The target is a DUF3052 domain-containing protein from Kutzneria sp.

Target sequence: MEPSGRRKLCSDTKVFAGADVVLAFYRRHADLSDDVTTLVSGLAVTSSLWVCWPRRAGGHRSDITDNLLRELLLPTGLVDVKVAALSQDWSGLKFMWRKELRHLRV

Starting nanobody sequence: QVQLQESGGGLVQAGGSLRLSCAASGNIFNVYLMGWYRQAPGKERELVAGIVGGSIPLYADSVKGRFTISRDNAKNTVYLQMNSLKPEDTAVYYCAVHSLDKARGWETLIYWGQGTQVTVSS

Folding the sequences together gives this model.
């Protein structure tokens, strides 16, 4: 499903932005690293960001792990709040702005 | 260790301006926020402006449009330009750095400056 406001960040990347949720799919560490600033600066303080990568239990390989996501995103002011298998093929880690930042505005 | 050196406070008439500076030194790793808190008498310390992710400015509603936060990456210094000051902006202003201790499960460590008084007379 493709929400309104779709944004193209990298050629190999799919990002879907809704009113409350951004879904961002990455296969490669380098593509995610290139997009971090754009993902964070575009994320409303009340919204959540799911960063998704190929699921190893589904038979996929990726240089993205949950630890890599934390290394890239925790220094931005986001915090991970939930991990899930979004499908047989995709893992996801949900990020939100830290509580102390949610009352601030761009 | 991180050390914060603040400057720029003082007494100013309502409608005036002040510019605060905070120079950070030491081993600064995994910082998610550099910014300014303030604490008025009888009130809790509140975050009023910060730069997150090294580049994204955020403001409390009470100061947005009047205060501007910026940074000088080469000097590891953050500035708070305070315009259109009001008596209710009177407070001790504290520079703060929020860092993450990766080895301790991404635990937050907050470093504080000594504080600088801002007094806005009517």
């Amino acid at each position: 499903m493709e929400p309104s406001g779709r944004r193209k960040l990298c050629s190999d990347t799919k990002v879907f932005a809704g009113a409350d949720v951004v879904l961002a799919f990455y296969r490669r560490h380098a593509d995610l690293s290139d997009d971090v600033t754009t993902l964070v600066s575009g994320l409303a303080v009340t919204s959540s960001l799911w960063v998704c990568w190929p699921r190893r239990a589904g038979g996929h390989r990726s240089d993205i792990t949950d630890n890599l996501l934390r290394e890239l995103l925790l220094p931005t002011g986001l915090v991970d709040v939930k991990v899930a298998a979004l499908s047989q093929d995709w893992s996801g880690l949900k990020f939100m702005w830290r509580k102390e930042l949610r009352h601030l505005r761009v | 260790q991180v050390q914060l050196q603040e400057s720029g406070g003082g007494l100013v008439q309502a409608g005036g301006s002040l510019r605060l500076s905070c120079a950070a030194s030491g081993n600064i790793f995994n910082v998610y926020l550099m910014g300014w808190y303030r604490q008025a008498p009888g009130k809790e310390r509140e975050l009023v402006a910060g730069i997150v992710g090294g580049s994204i400015p955020l403001y409390a509603d009470s100061v947005k449009g009047r205060f501007t936060i910026s940074r000088d990456n080469a000097k590891n210094t953050v500035y708070l330009q305070m315009n259109s000051l009001k008596p209710e902006d009177t407070a001790v202003y504290y520079c703060a750095v929020h860092s993450l201790d990766k080895a301790r499960g991404w635990e937050t460590l907050i470093y504080w400056g000594q504080g600088t008084q801002v007094t806005v007379s009517s």

All structures and effects on binding described here come from computation, not from experiment.

The first round tests Leu58Glu in the binder's CDR2 (numbering is sequential along each chain), where leucine rests against the target's Leu104 and Val106. Relative to the parent sequence, the best design so far, the mutant is predicted to be a far poorer binder. Glutamate retains only Leu104, and the binder's Val52 and Ile56 lose contacts too, suggesting that a charge suits this nonpolar patch badly.

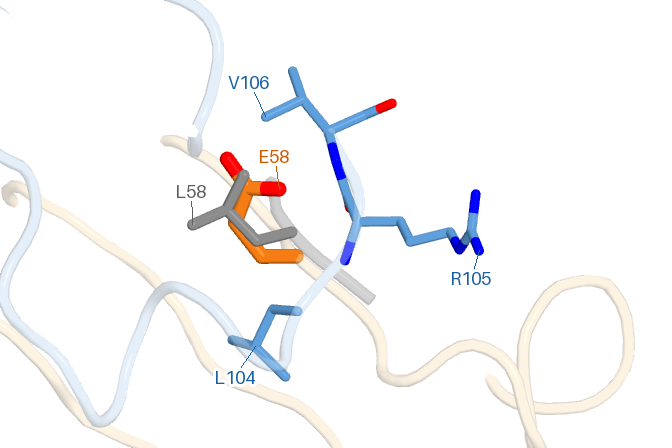
Leu58Glu, with the old side chain in gray, the new one in orange, and target residues Leu104, Arg105 and Val106 in blue. In every panel, a dashed line is a polar contact in that particular model; the text follows the consensus of the predictions, so the two can differ.

Gly53Phe adds a ring at a CDR2 position that only grazes the target's Pro75 and Thr76. The modelled binder performs like the parent sequence, which is retained. Phenylalanine reaches the target's Val36, Thr37 and Thr76, so additional contact does not by itself guarantee a gain.

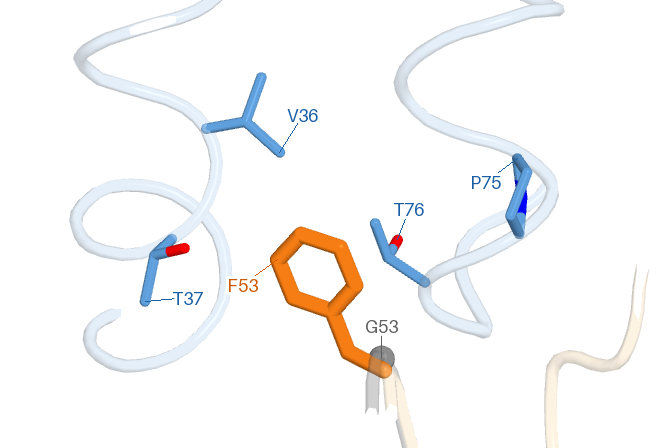
Gly53Phe with target residues Val36, Thr37, Pro75 and Thr76.

Val52Trp enlarges a CDR2 residue that lies against the target's Trp97 and Leu101. The computed interface is likely far worse than that of the parent sequence. The mutant cannot be placed reliably on the target, possibly because the indole is too large for the space valine occupies.

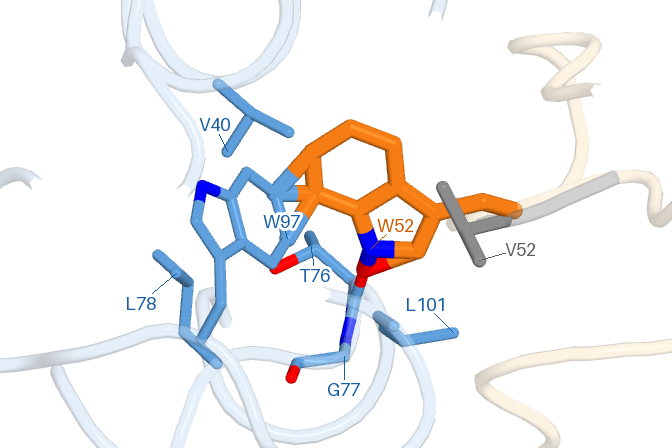
Val52Trp amid target residues including Val40, Thr76, Trp97 and Leu101.

Ile56Leu moves the branch point of a CDR2 side chain that contacts the target's helical Val40 and Ser41. According to the model, it probably boosts affinity, and it enters the parent sequence. Leucine only brushes the target's Trp97 and Val106, while the binder's Leu100 gains contact with the target's Pro75. The local contacts do not explain the improvement.

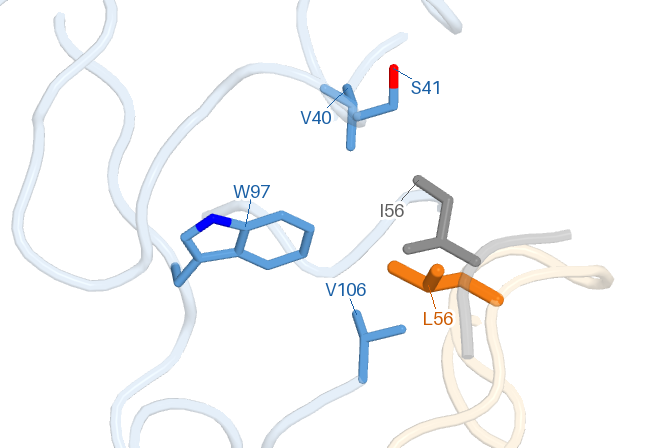
Ile56Leu with target residues Val40, Ser41, Trp97 and Val106.

In CDR1, Tyr32Val replaces a residue that lies against the target's Pro75, Gly77 and Arg98 and hydrogen-bonds to its Glu100. With this mutation, the predicted complex weakens. Valine makes only glancing contacts and lacks the hydrogen bond, and the binder's Leu33 and Lys102 also lose interactions. The site appears to need tyrosine's reach, its hydroxyl or both.

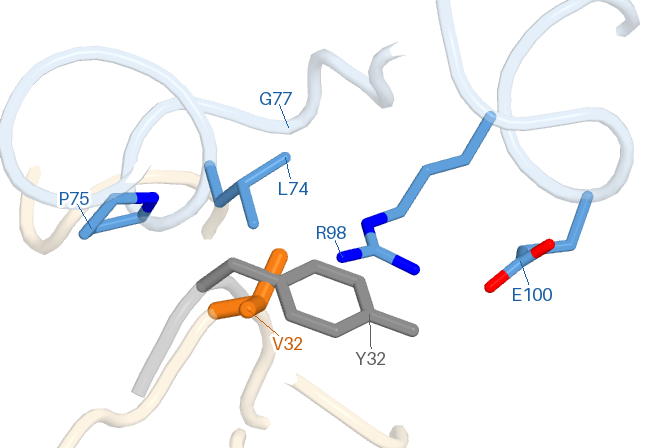
Tyr32Val with target residues Leu74, Pro75, Gly77, Arg98 and Glu100.

Tyr59Asn alters a CDR2 residue whose backbone hydrogen-bonds to that of the target's Arg105. It leaves predicted binding essentially unchanged and is not kept. Although the binder's Lys102 loses its salt bridge to the target's Glu71, the backbone bond survives, as is reasonable for an interaction that uses no side-chain atoms.

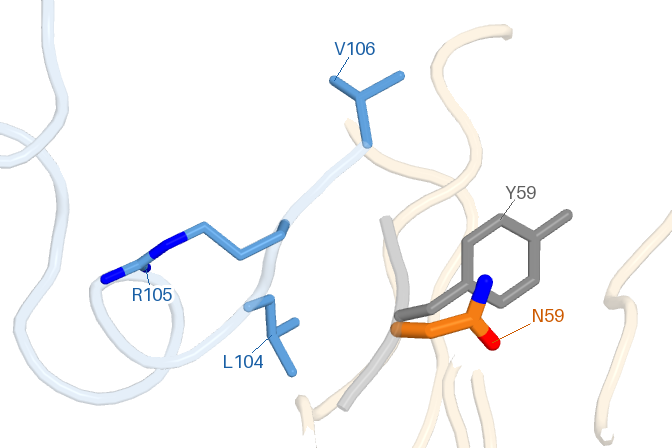
Tyr59Asn beside target residues Leu104, Arg105 and Val106.

The next round returns to position 58 with Leu58Met; in the current parent sequence, leucine contacts the target's Leu104, Arg105 and Val106. The mutation makes the nanobody a better predicted binder and is carried forward. Methionine keeps the same partners, while the binder's Leu56 settles against Val106 and its Leu100 leaves the target's Pro75. A flexible chain that, unlike glutamate, stays nonpolar may conform better to this end of the target.

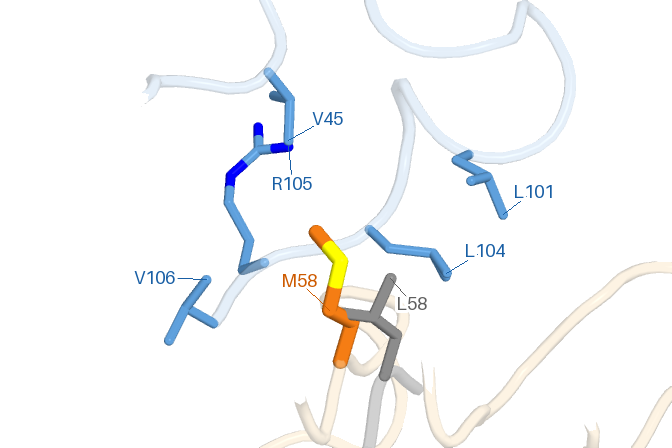
Leu58Met with target residues Val45, Leu101, Leu104, Arg105 and Val106.

Ser55Phe changes a CDR2 residue that has no persistent contact with the target. In the prediction, the binder outperforms the parent sequence, and the mutation is adopted. The ring lies against the target's Thr37 and Val40, plausibly burying nonpolar helix surface. Elsewhere, the binder's Leu56 gains the target's Ser41 and Trp97, and Tyr32 gains the target's Leu101, although the binder's His98 parts from the target's Glu100.

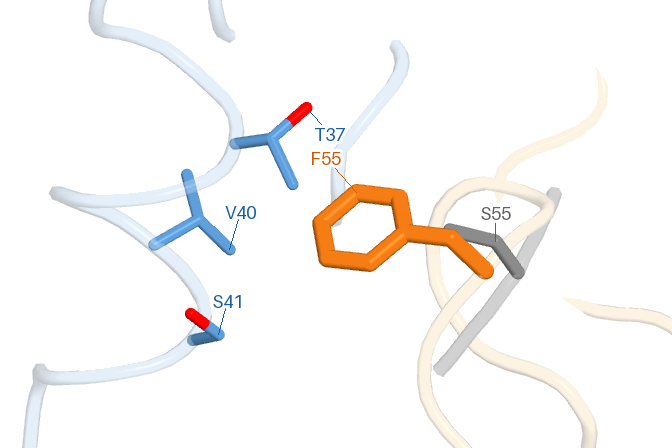
Ser55Phe beside target residues Thr37, Val40 and Ser41.

Tyr59Arg places a positive charge on the residue that pairs with the backbone of the target's Arg105. The computed interface is likely on a par with that of the parent sequence, so tyrosine stays. Arginine preserves the backbone bond, again suggesting that the side chain matters little.

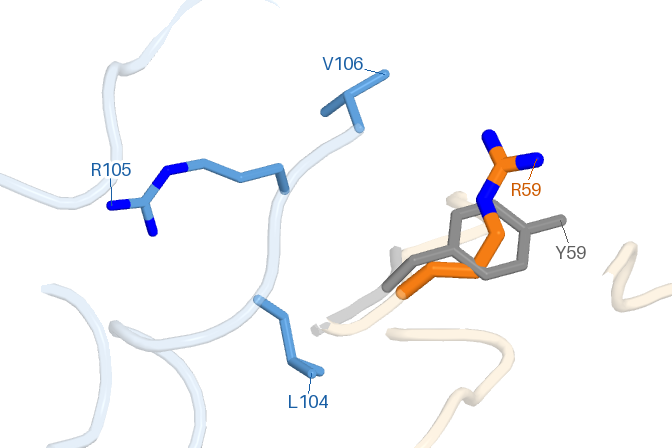
Tyr59Arg beside target residues Leu104, Arg105 and Val106.

Val52Thr exchanges a methyl group for a hydroxyl in the CDR2 residue adjoining the target's Trp97. By the model's estimate, it probably lowers affinity. Threonine contacts the target's Thr76 instead, and although the binder's Gly53 and His98 gain hydrogen bonds, its Phe55 loses the target's Thr37 and Val40. Taken with the tryptophan result, this suggests that position 52 should be both compact and nonpolar.

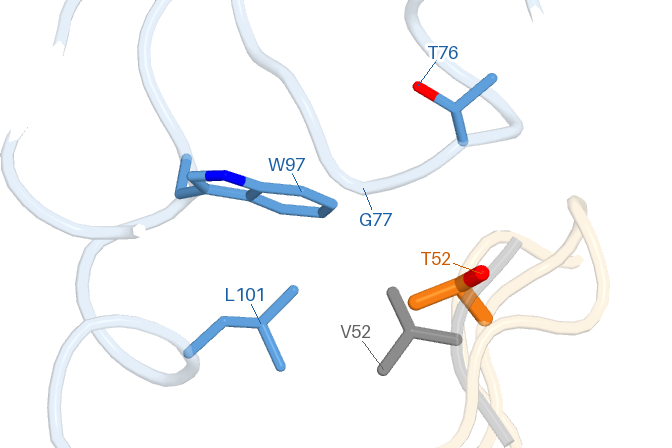
Val52Thr with target residues Thr76, Gly77, Trp97 and Leu101.

Gly53Val introduces a β-branched side chain where glycine skims the target's Pro75 and Thr76. As a result, the modelled complex weakens greatly. Valine meets Thr76, but the binder's Phe55 loses the target's Val40. Since the larger phenylalanine is tolerated in the starting design, size alone is an unlikely cause; branching near the backbone may distort the loop that now carries Phe55.

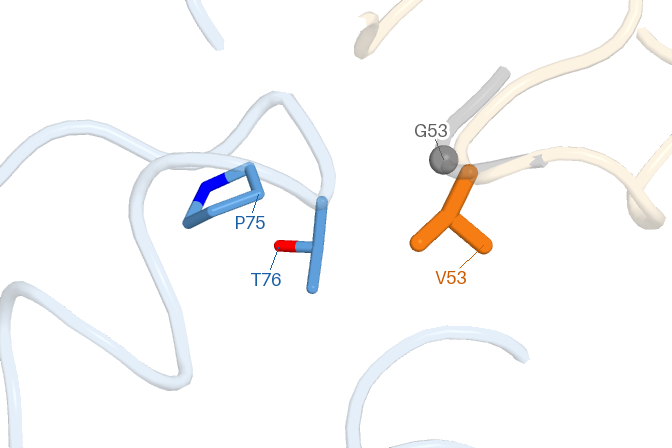
Gly53Val beside target residues Pro75 and Thr76.

Leu33Asp puts a carboxylate in CDR1 where leucine touches the target's Leu101. The mutation sharply weakens predicted binding. Aspartate forms a salt bridge with the target's Arg98, and other contacts appear, but the neighboring Tyr32 loses its hold on the target's Gly77, Arg98 and Glu100. The ion pair seemingly cannot repay the loss of nonpolar contact and the disturbance of the tyrosine.

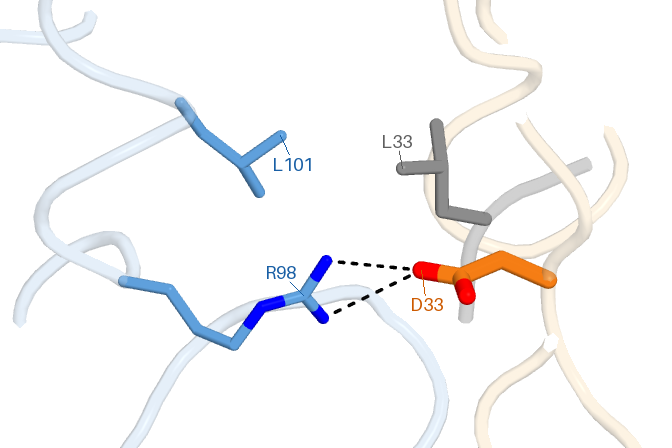
Leu33Asp with target residues Arg98 and Leu101.

Also in CDR1, Asn30His changes a residue in faint contact with the target's Pro75. The mutant is predicted to be a binder equivalent to the parent sequence and is set aside. Histidine only brushes the target's Glu71 and Pro75, so the position is probably too peripheral for this exchange to matter.

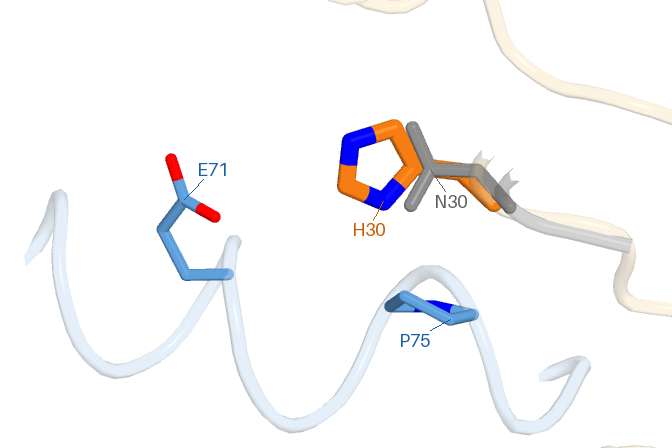
Asn30His with target residues Glu71 and Pro75.

Leu33Glu substitutes a longer acid for the CDR1 leucine that contacts the target's Leu101. The modelled binder underperforms the parent sequence by a wide margin. Glutamate hardly engages Leu101, and no other contact is lost. The penalty shared by both acids therefore likely comes from placing a charge where a hydrocarbon side chain meets the target's leucine.

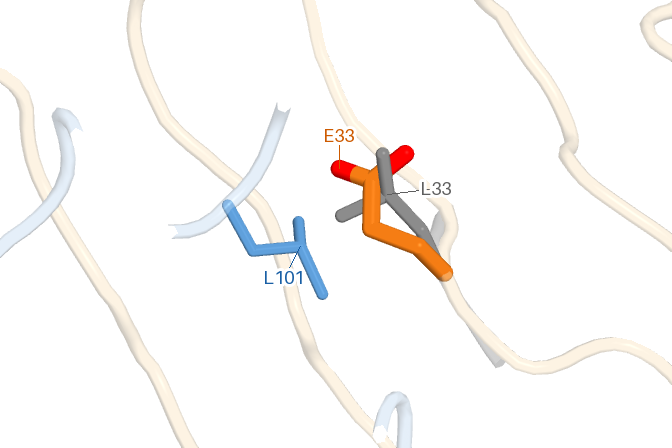
Leu33Glu beside target residue Leu101.

Tyr59Glu brings a negative charge to the CDR2 residue bonded through its backbone to the target's Arg105. The computed interface likely matches that of the parent sequence, which stands. The backbone bond persists, and Arg105 gains a salt bridge with the binder's Asp61 and a contact with its Lys64. These additions may bring little because water competes well for charged groups.

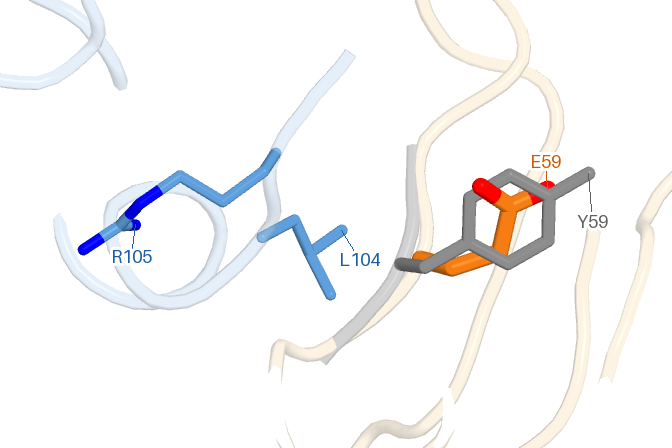
Tyr59Glu beside target residues Leu104 and Arg105.

Gly53Leu again replaces the CDR2 glycine that lightly touches the target's Pro75 and Thr76. The model indicates that it probably lowers affinity. Leucine reaches the target's Val40, Ser41 and Thr76, while the binder's Phe55, Leu56 and Tyr32 lose the target's Val40, Trp97 and Leu101, respectively. As with valine, the side chain appears to interfere with Phe55, which is absent from the design that tolerates Gly53Phe.

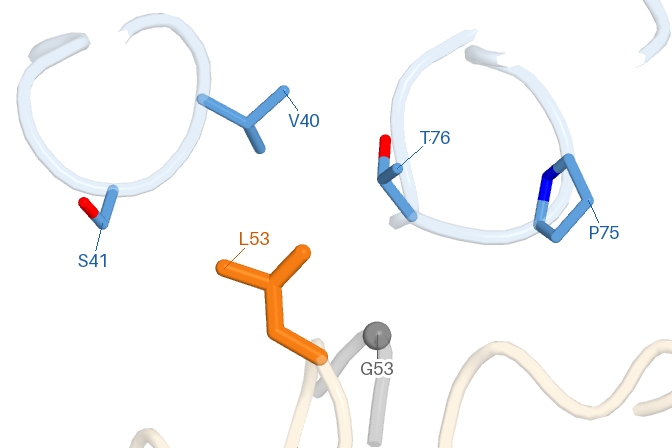
Gly53Leu with target residues Val40, Ser41, Pro75 and Thr76.

Val31Leu lengthens a CDR1 side chain that just reaches the target's Pro75. The predicted complex holds about as well as before, and the mutation is not retained. The binder's His98 gains contact with the target's Glu100, but leucine itself remains marginal to Pro75 and presumably buries little new surface.

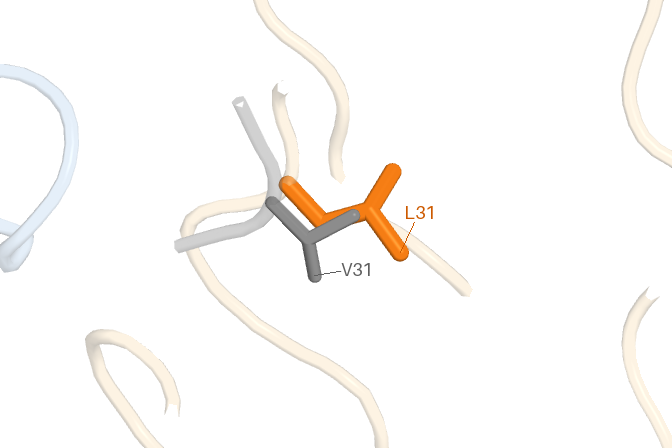
Val31Leu, with no target residue near enough to be drawn.

In CDR3, Thr108Glu replaces a residue in slight contact with the target's Arg98. It leaves predicted binding about the same and is not adopted. Glutamate forms a salt bridge with Arg98 but also approaches the target's Glu100, so attraction and repulsion may cancel.

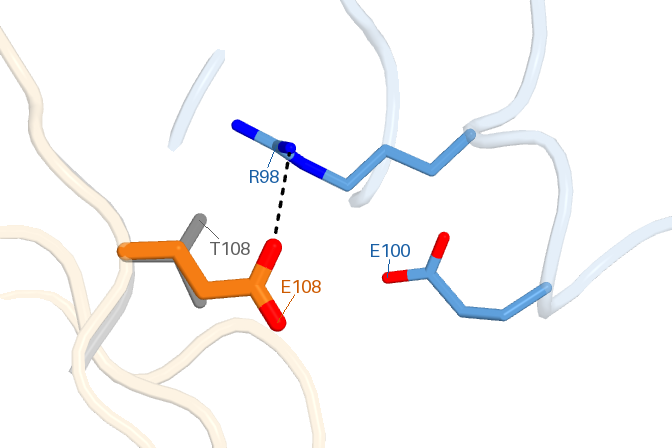
Thr108Glu with target residues Arg98 and Glu100.

The best design overall carries Ser55Phe, Ile56Leu and Leu58Met, all in CDR2. It is predicted to bind far better than the starting nanobody, and its interface is modelled with confidence.

Final sequence: QVQLQESGGGLVQAGGSLRLSCAASGNIFNVYLMGWYRQAPGKERELVAGIVGGFLPMYADSVKGRFTISRDNAKNTVYLQMNSLKPEDTAVYYCAVHSLDKARGWETLIYWGQGTQVTVSS

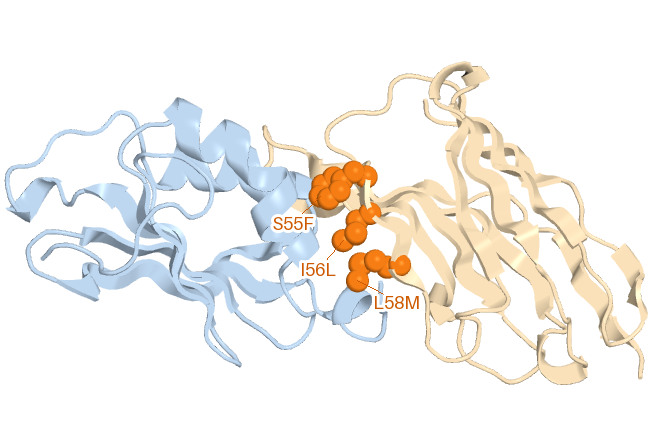
The final complex, with the target in pale blue, the binder in pale orange, and the side chains that differ from the start as orange spheres.

Against this target, the predictions favor a largely nonpolar CDR2: a compact valine at 52 against the target's Trp97, phenylalanine at 55 over its Thr37 and Val40, leucine at 56 among its Ser41, Trp97 and Val106, and a flexible methionine at 58 along its Leu104 to Val106. In CDR1, they favor tyrosine at 32, which combines broad contact with a hydrogen bond to the target's Glu100, and a nonpolar residue at 33 against its Leu101. Position 59 contributes through its backbone and accepts neutral, basic and acidic side chains.

The remaining contacts are untested by mutation. In CDR3, Leu100, Lys102 and Trp106 cover the target helix bearing Arg70, Glu71 and Leu74, while framework residues Leu47 and Lys64 hold the target's His103, Leu104 and Val106.

The predictions disfavor acids at binder positions 33 and 58, a bulky or polar residue at 52, a small replacement for Tyr32, and branched side chains in place of Gly53 once Phe55 is present. None of the new salt bridges comes with a predicted gain, so well-fitted nonpolar contact that leaves its neighbors in place appears the more promising route.